# Reworking a Minibinder Against Mismatch-Specific DNA-Glycosylase

The target is a mismatch-specific DNA-glycosylase from Actinomycetes, a DNA-repair enzyme that removes mispaired bases. The binder is a 78-residue minibinder. Structures and binding effects alike are computed here; no experiment stands behind them.

Target sequence: MKDILAPELDVLFCGINPGLTSAAVGLPFATRGSRWWPALHRSGFTPRVLTPAEADQLPTWGLGLTTMVRRPTARAAELTRAELLAGAAELTERVRIWRPRWLAILGVTAFRAGYERPDATVGLQDLRIGETRLWVLPNPSGLNAHYPPQRLAEEFVRLRHAADLPDRSRTT

Starting design: MTEEEKDELRVFKLAILLKSAEQFAEYFPSELRKIKEELRREGGAKLPEIMRKFRKLLRKHPRFMGVLAERLEEIENI

In silico complex, binder last:
């Protein structure tokens, strides 16, 4: 599964690891029921709801996409602490290469383990990678009962505001 | 850090840099794959030679590769 990386990104989003469907088709967030693509649009990061095959268009809006751990699983809870620590180290180096303004990690539990911040919550983190600032978002899985689509989009809006990015869902 | 520890860090960072360059493989796919495989096979043993080959490749492809060349220089100067 391909990372979407470029220089001068405003926000690099980082999923935890591929779901089994996404790994099978080689496209990001292709699992049925994932709330990721609609959340990006509803929150104003993209002008429409993209399909997984359109992921390579994300840099048009200053956005990128990567994952912390490469191993596909049915559930992120199957990942070990060692995998999350190693994945976070690789992610950190990737951020040092591409130097996005923001890194947005899509899941609190994986952030806590990978960056050794057991008390972290959704939102802005008191941590930087070089000049890159870190934000934690809820996992956009359709299985996340705490973040139905509207509540998930509201958390994405908070990041968009912090990054000082326009609401692209309203461009005509 | 000892020189051996620095070389281990260089191998780690270079592996990530080569993976990041892979997204632009349409520009130099066979040459990049050869460099990645050599790093995987040799590790730190041939690090100066591997870095020299990668720098030469990057000089030929300046746009996104200029950022990668800057990062390679940073790795070399650890």
């Amino acid at each position: 599964m391909k990372d979407i990386l470029a220089p001068e990104l405003d926000v690099l989003f980082c999923g935890i690891n591929p779901g089994l469907t996404s790994a099978a088709v080689g496209l990001p967030f292709a699992t049925r029921g994932s709330r990721w693509w609609p959340a990006l649009h509803r929150s104003g990061f993209t002008p429409r709801v993209l399909t997984p095959a359109e992921a390579d268009q994300l840099p048009t809006w200053g956005l990128g996409l990567t994952t912390m751990v490469r191993r596909p699983t049915a559930r992120a809870a199957e990942l070990t602490r060692a995998e999350l620590l190693a994945g976070a180290a690789e992610l950190t180096e990737r951020v040092r290469i591409w130097r996005p303004r923001w890194l947005a990690i899509l899941g609190v539990t994986a952030f806590r383990a990978g960056y050794e911040r057991p008390d972290a919550t959704v939102g802005l983190q008191d941590l930087r990678i070089g000049e890159t600032r870190l934000w934690v978002l809820p996992n956009p899985s359709g299985l996340n009962a705490h973040y139905p689509p509207q509540r998930l989009a509201e958390e994405f809006v908070r990041l968009r505001h912090a990054a000082d990015l326009p609401d692209r869902s309203r461009t005509t | 850090m000892t020189e051996e520890e620095k070389d281990e860090l260089r191998v780690f960072k270079l592996a990530i840099l080569l993976k990041s360059a892979e997204q632009f493989a349409e520009y130099f796919p066979s040459e990049l794959r050869k460099i990645k495989e050599e790093l995987r096979r040799e590790g730190g043993a041939k690090l100066p030679e591997i870095m020299r080959k990668f720098r030469k490749l990057l000089r030929k492809h300046p746009r996104f590769m200029g950022v990668l060349a800057e990062r390679l220089e940073e790795i070399e100067n650890i």

In the starting model, two binder helices lie against a target helix (Ala89 to Trp98), the adjoining Arg99 and a loop near the target's N-terminus. On helix 1, Phe12 rests on the target's Ala89 and Glu90, while Lys13 forms a salt bridge with its Glu93. Ile16 and Leu17 cover the target's Ile97, Ser20 hydrogen-bonds to its Trp98, and Phe24 lies against that same tryptophan. Gln23 reaches the loop at the target's Leu5. On helix 2, Val67 meets the target's Pro7, Leu68 covers Trp98, Arg71 hydrogen-bonds to the backbone of Arg96 and Ile97, and Glu74 pairs with Arg99.

Each trial changes the parent, the best design so far. A variant becomes the new parent only if it is predicted to improve on it.

## Trial 1: L68G and E74Q

Both substitutions fall on helix 2. Leu68 packs against the target's Trp98, and Glu74 holds a salt bridge with the target's Arg99. Glycine removes the first side chain entirely; glutamine keeps roughly the size of glutamate but drops its charge.

Classification of the pair: strongly affinity-reducing, by prediction. The parent stays. The model settles on no reliable placement, so there are no new contacts to read. Losing apolar cover and a charge pair together plausibly hurts, but the two effects cannot be separated here.

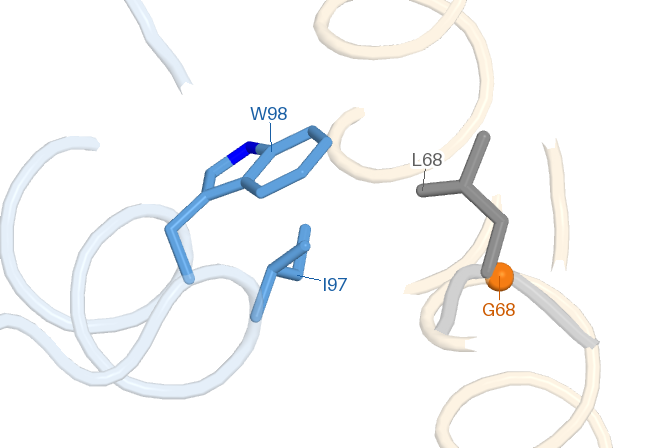
Close-up of L68G laid onto the earlier design's pose, with the old side chain gray, the new one orange and the target's Ile97 and Trp98 blue. Here and below, any dashes link polar atoms that lie close in one sampled model; some don't hold up in repeat predictions, and the text doesn't count them.

## Trial 2: K13R and F24N

Both positions are on helix 1. Lys13 packs on the target's Glu93 and forms a salt bridge with it, though the like-charged Arg96 is close by. Phe24 lies against the target's Trp98. Arginine preserves the positive charge; asparagine swaps an aromatic ring for a small polar group.

If K13R and F24N are made together, binding to the target is likely to be better, and this variant becomes the parent. Arg13 repeats every contact of Lys13, Asn24 still touches Trp98, and Gln23 loses its packing on the target's Leu5. These contacts do not explain the gain, nor show which substitution brings it.

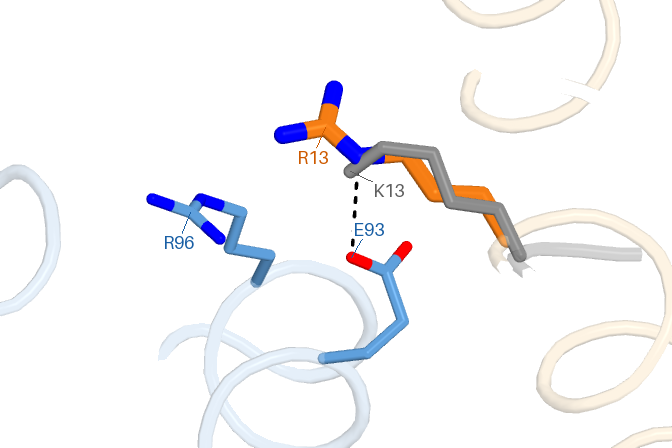
Close-up of K13R beside the target's Glu93 and Arg96.

## Trial 3: L68Q

Leu68, on helix 2, is changed alone this time. It still covers the target's Trp98, and glutamine offers similar length with a polar end.

Against the parent, the L68Q variant is predicted to lose on affinity by a wide margin, so the parent is kept. No dependable pose emerges. A likely reason is that a polar group is a poor substitute for leucine against a largely apolar tryptophan.

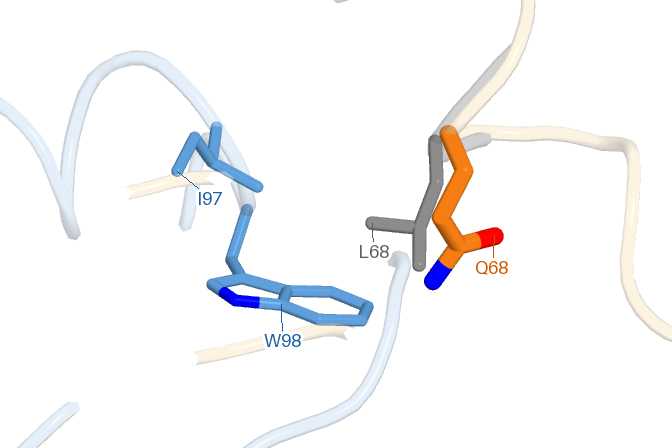
Close-up of L68Q laid onto the earlier design's pose, near the target's Ile97 and Trp98.

## Trial 4: L17R and Q23R

Two arginines enter helix 1. Leu17 packs on the target's Ile97, and Gln23 now rests on the target's Asp3.

Our calculations indicate that L17R with Q23R strongly disfavors complex formation with the target. The parent is unchanged, and the variant's binding mode is left unresolved. Placing a charge where leucine meets isoleucine is a plausible cause, but Q23R is not tested separately.

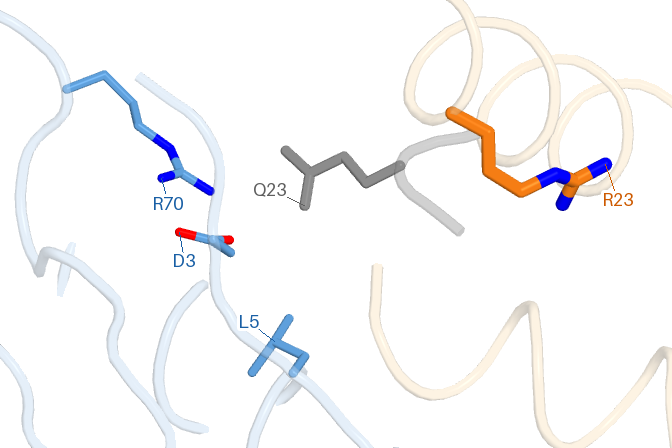
Close-up of Q23R laid onto the earlier design's pose, near the target's Asp3, Leu5 and Arg70.

## Trial 5: E74W

Glu74 on helix 2 forms a salt bridge with the target's Arg99. Tryptophan replaces that negative charge with a large, neutral aromatic ring.

E74W in the binder is expected to lower affinity for the target, and by a large amount; the parent remains. The prediction does not converge on a trustworthy complex. Loss of the charge partner for arginine is the simplest inference, with the added bulk a possible second factor.

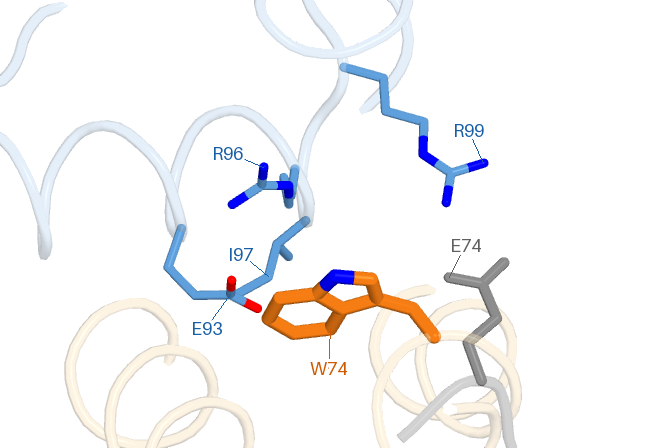
Close-up of E74W laid onto the earlier design's pose, near the target's Glu93, Arg96, Ile97 and Arg99.

## Trial 6: F12I and E74Q

Phe12 sits on helix 1 against the target's Ala89 and Glu90, while Glu74 on helix 2 still pairs with Arg99. Isoleucine stays apolar but gives up the ring; glutamine gives up the charge.

So, the F12I and E74Q variant versus the parent: the variant is predicted to bind far weaker. The parent carries on, and the variant's contacts cannot be read with confidence. The missing charge at position 74 may contribute, but the share due to F12I is unknown.

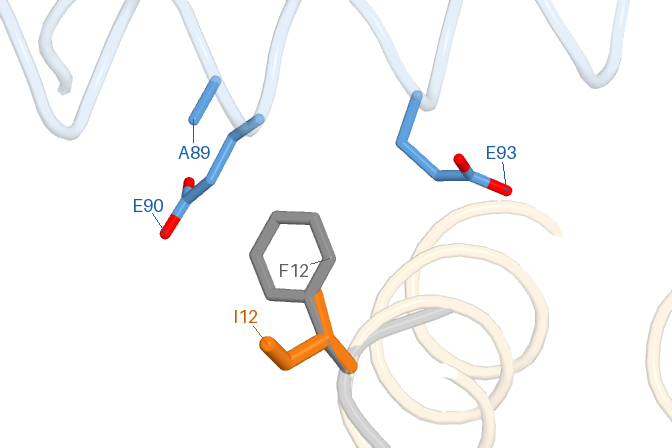
Close-up of F12I laid onto the earlier design's pose, near the target's Ala89, Glu90 and Glu93.

## Trial 7: F12Y and N24P

Both substitutions are on helix 1. Phe12 again covers the target's Ala89 and Glu90, and Asn24 touches Trp98. Tyrosine adds a hydroxyl to the ring; proline replaces a small polar residue.

Classification: strongly affinity-reducing, as modelled. The parent holds, and once more no firm pose results. Proline tends to disrupt helices, which may be the problem, but F12Y cannot be cleared of blame.

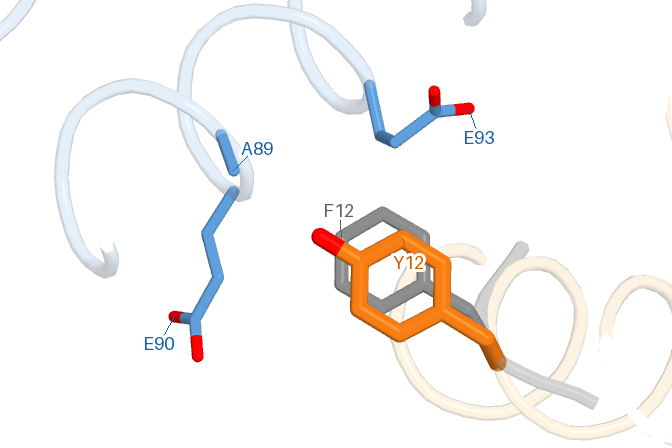
Close-up of F12Y near the target's Ala89, Glu90 and Glu93.

## Trial 8: Y27W and H61F

Tyr27 on helix 1 and His61 on helix 2 have no steady contact with the target. One substitution enlarges an aromatic side chain; the other makes a ring fully apolar.

If Y27W and H61F are made, binding to the target is likely to be better, and the variant is the new parent. Neither new side chain touches the target steadily. Elsewhere, the binder's Lys34 pairs with the target's Asp56 and Arg63 with its Glu8, while Glu31 comes near the like-charged Asp56. The new charge pairs may help, but the link to the substitutions is indirect.

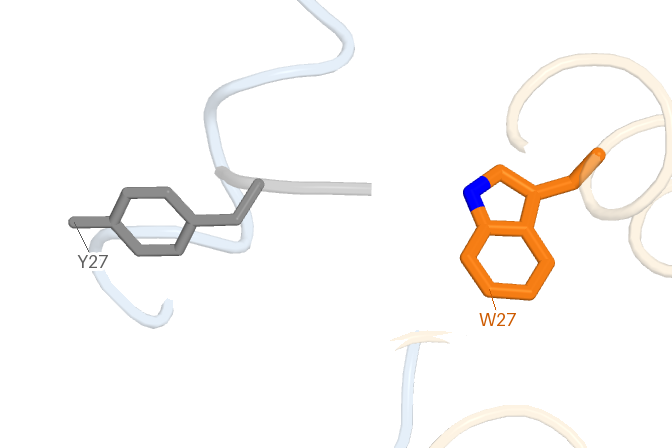
Close-up of Y27W, with no target residue close enough to be drawn.

## Trial 9: L17P

Leu17 is in the middle of helix 1, packed on the target's Ile97. Proline is also apolar, but it fits poorly inside a helix.

Against the parent, the L17P variant is predicted to lose on affinity, again heavily, and is set aside. Pro17 still meets Ile97, but the pose shifts. The binder's Ile16, Ser20 and Gln23 gain packing on the target's Arg94, Ile97 and Trp98 respectively. Gln23 loses its hydrogen bond to the backbone of Asp3, and the contacts of Glu31 and Lys34 near Asp56 disappear. Strain in the helix is a reasonable inference, since apolar contact at position 17 survives.

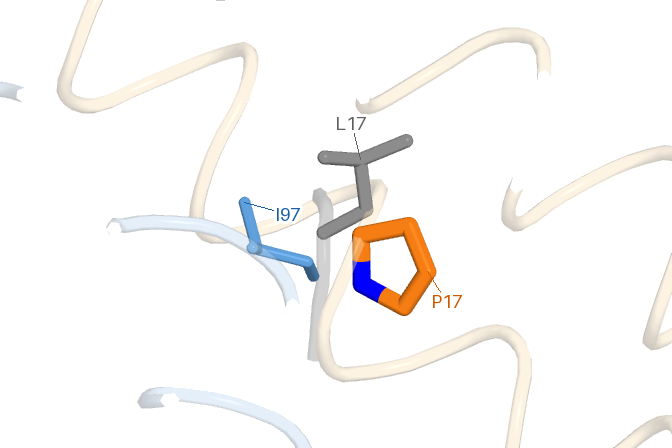
Close-up of L17P against the target's Ile97.

## Trial 10: N24F

Asn24, on helix 1, makes only marginal contact with the target's Trp98. Phenylalanine restores the starting residue, now in a changed background.

Our calculations indicate that N24F strongly favors complex formation with the target, and it becomes the parent. Phe24 packs on both Pro7 and Trp98 as the pose shifts. The binder's Ser20 now also packs on Ile97, Gln23 on Trp98 and Trp27 on Ala6, while the Gln23 hydrogen bond to Asp3 and the contacts near Asp56 are lost. A large aromatic side chain probably suits this apolar patch better than a small polar one.

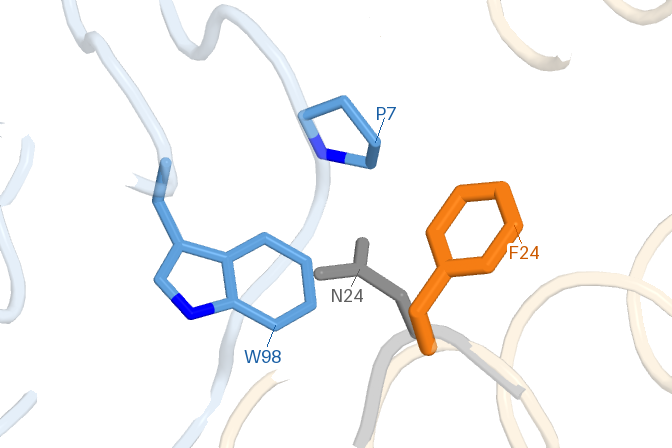
Close-up of N24F beside the target's Pro7 and Trp98.

## Trial 11: R13K, R63K and R71H

Three basic residues change. Arg13 on helix 1 pairs with the target's Glu93. On helix 2, Arg63 pairs with Glu8, and Arg71 packs on Arg96 and hydrogen-bonds to its backbone despite the like charge.

Making R13K, R63K and R71H in the binder is expected to lower affinity for the target, so the parent stays. Yet both lysines keep their salt bridges, and His71 keeps its hydrogen bond while adding contact with Ile97. The binder's Arg59 and Glu70 even gain salt bridges with the target's Glu8 and Arg99, and Lys60 packs on Glu8. The contacts do not account for the loss.

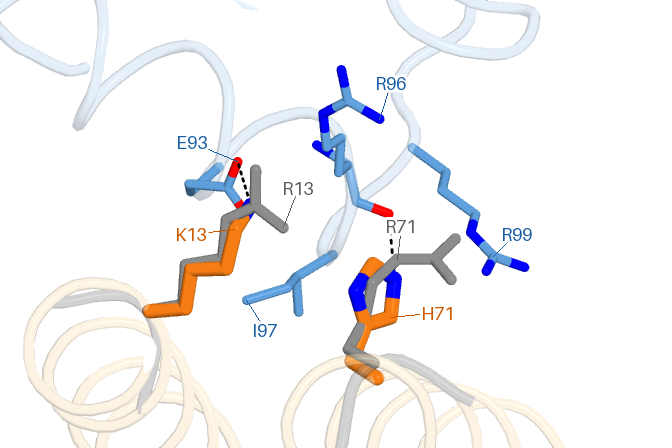
Close-up of R71H and R13K near the target's Glu93, Arg96, Ile97 and Arg99.

## Trial 12: S20P and E74K

Ser20 on helix 1 packs on the target's Ile97 and Trp98 and hydrogen-bonds to Trp98. Glu74 on helix 2 now pairs with Arg96. Proline goes into the first helix, and lysine reverses the charge on the second.

So, the S20P and E74K variant versus the parent: the variant is predicted to bind much weaker, and the parent is retained. Pro20 keeps its packing but loses the hydrogen bond, and Lys74 has no steady target contact. Phe12 and Arg13 lose their packing on the target helix, despite a new salt bridge from Arg71 to Glu93 and packing of Lys60 on Glu8. Lysine facing an arginine-rich area is a likely liability, though S20P may matter as much.

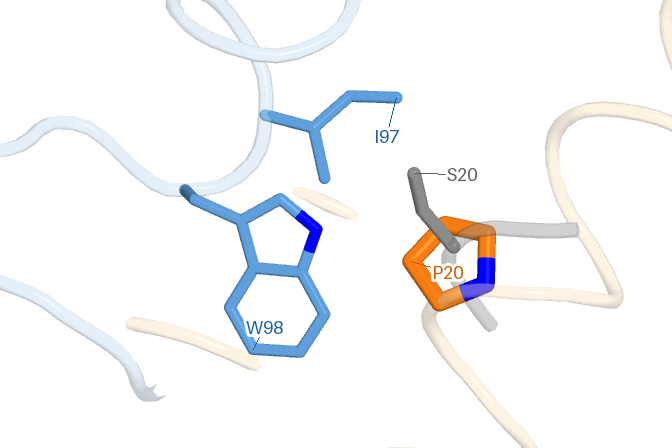
Close-up of S20P near the target's Ile97 and Trp98.

## Trial 13: S30M

Ser30 lies on helix 1 without steady contact with the target. Methionine is longer and apolar.

Classification: affinity-neutral, by prediction, so the parent does not change. Met30 finds no steady contact either, which fits a position away from the interface.

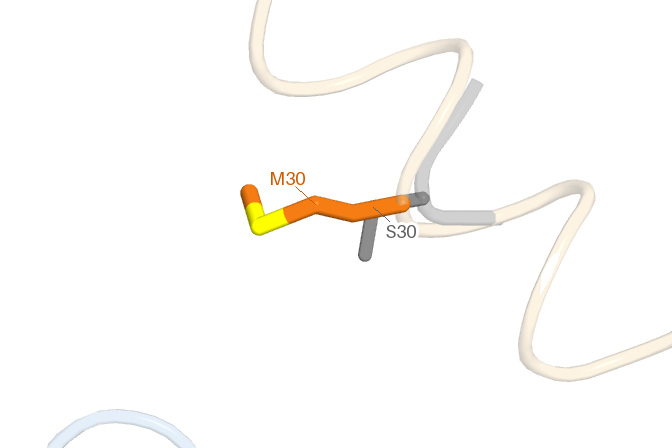
Close-up of S30M, with no target residue close enough to be drawn.

## Trial 14: V11A, P29D and K36A

All three positions are on helix 1, and none steadily touches the target. Two side chains are trimmed to alanine, and a proline gives way to aspartate.

If V11A, P29D and K36A are made, binding to the target is likely to be better, and the variant becomes the parent. None of the new residues contacts the target, so the interface does not explain the gain. Removing a proline may favor the helix, but no single substitution is isolated.

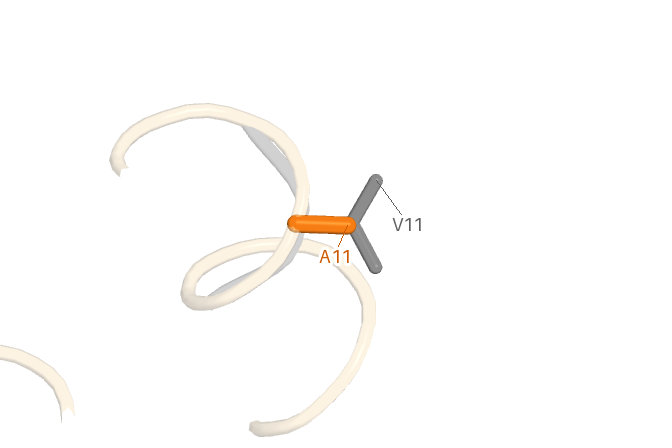
Close-up of V11A, with no target residue close enough to be drawn.

## Trial 15: F64Y and V67F

Both positions are on helix 2. Phe64 packs on the target's Pro7, Ile97 and Trp98; Val67 packs on Ile97 and Arg99. One substitution adds a hydroxyl, the other a bulky ring.

Against the parent, the F64Y and V67F variant is predicted to lose on affinity by a wide margin, leaving the parent in place. Tyr64 loses Pro7, Phe67 loses Ile97, and the binder's Gln23 loses Trp98. New salt bridges from Lys60 to Glu8 and Glu70 to Arg99, plus packing of Arg71 on Ile97, do not make up for this. Added polarity and bulk may disturb a close apolar fit.

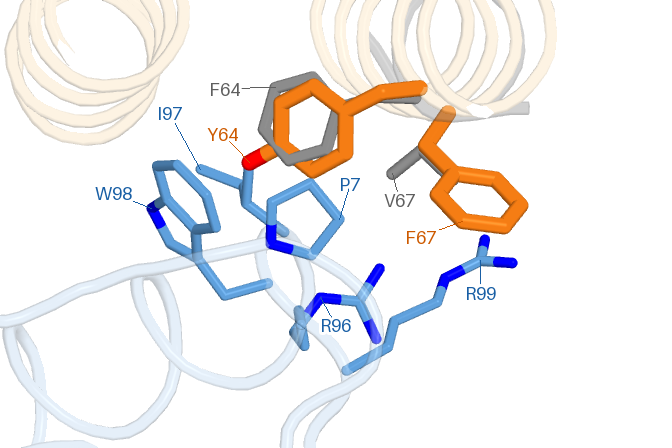
Close-up of F64Y and V67F near the target's Pro7, Arg96, Ile97, Trp98 and Arg99.

## The best design and what this target wants

The best design is the variant from Trial 14. Relative to the start it carries V11A, K13R, Y27W, P29D, K36A and H61F, with phenylalanine back at position 24. It is predicted to bind far better than the starting design.

Final design: MTEEEKDELRAFRLAILLKSAEQFAEWFDSELRKIAEELRREGGAKLPEIMRKFRKLLRKFPRFMGVLAERLEEIENI

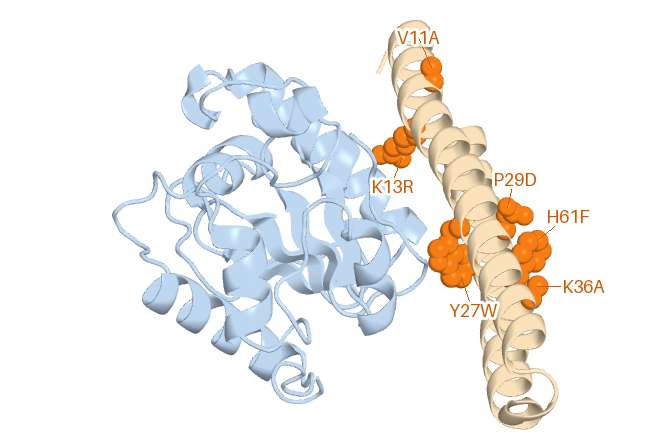
The whole final complex, target pale blue and binder pale orange, with side chains that differ from the start shown as orange spheres.

The predictions favor an apolar center framed by matched charges. Binder positions 17, 24, 64 and 67 meet the target's Pro7, Ile97 and Trp98, with Arg99 at the edge. Leucine suits 17, and phenylalanine clearly beats asparagine at 24 in the later background. Phenylalanine at 64 and valine at 67 are best kept, though their replacements were tried only together. Trp27 adds cover over Ala6 and Pro7, and Phe12 rests on Ala89 and Glu90; its alternatives were never tested alone.

Around that center, positive side chains at 13 and 63 answer the target's Glu93 and Glu8. Arginine is the safer choice, though lysine was not isolated at either position. Position 74 favors glutamate, which faces Arg96 and Arg99: tryptophan alone fares far worse, and glutamine and lysine also fail in combinations. Ser20 and Arg71 supply hydrogen bonds worth keeping.

The predictions advise against proline within helix 1, most clearly at 17, and against a polar replacement for Leu68, even though that leucine is not among the final direct contacts. They also show that substitutions away from the interface can matter for reasons the contacts do not reveal.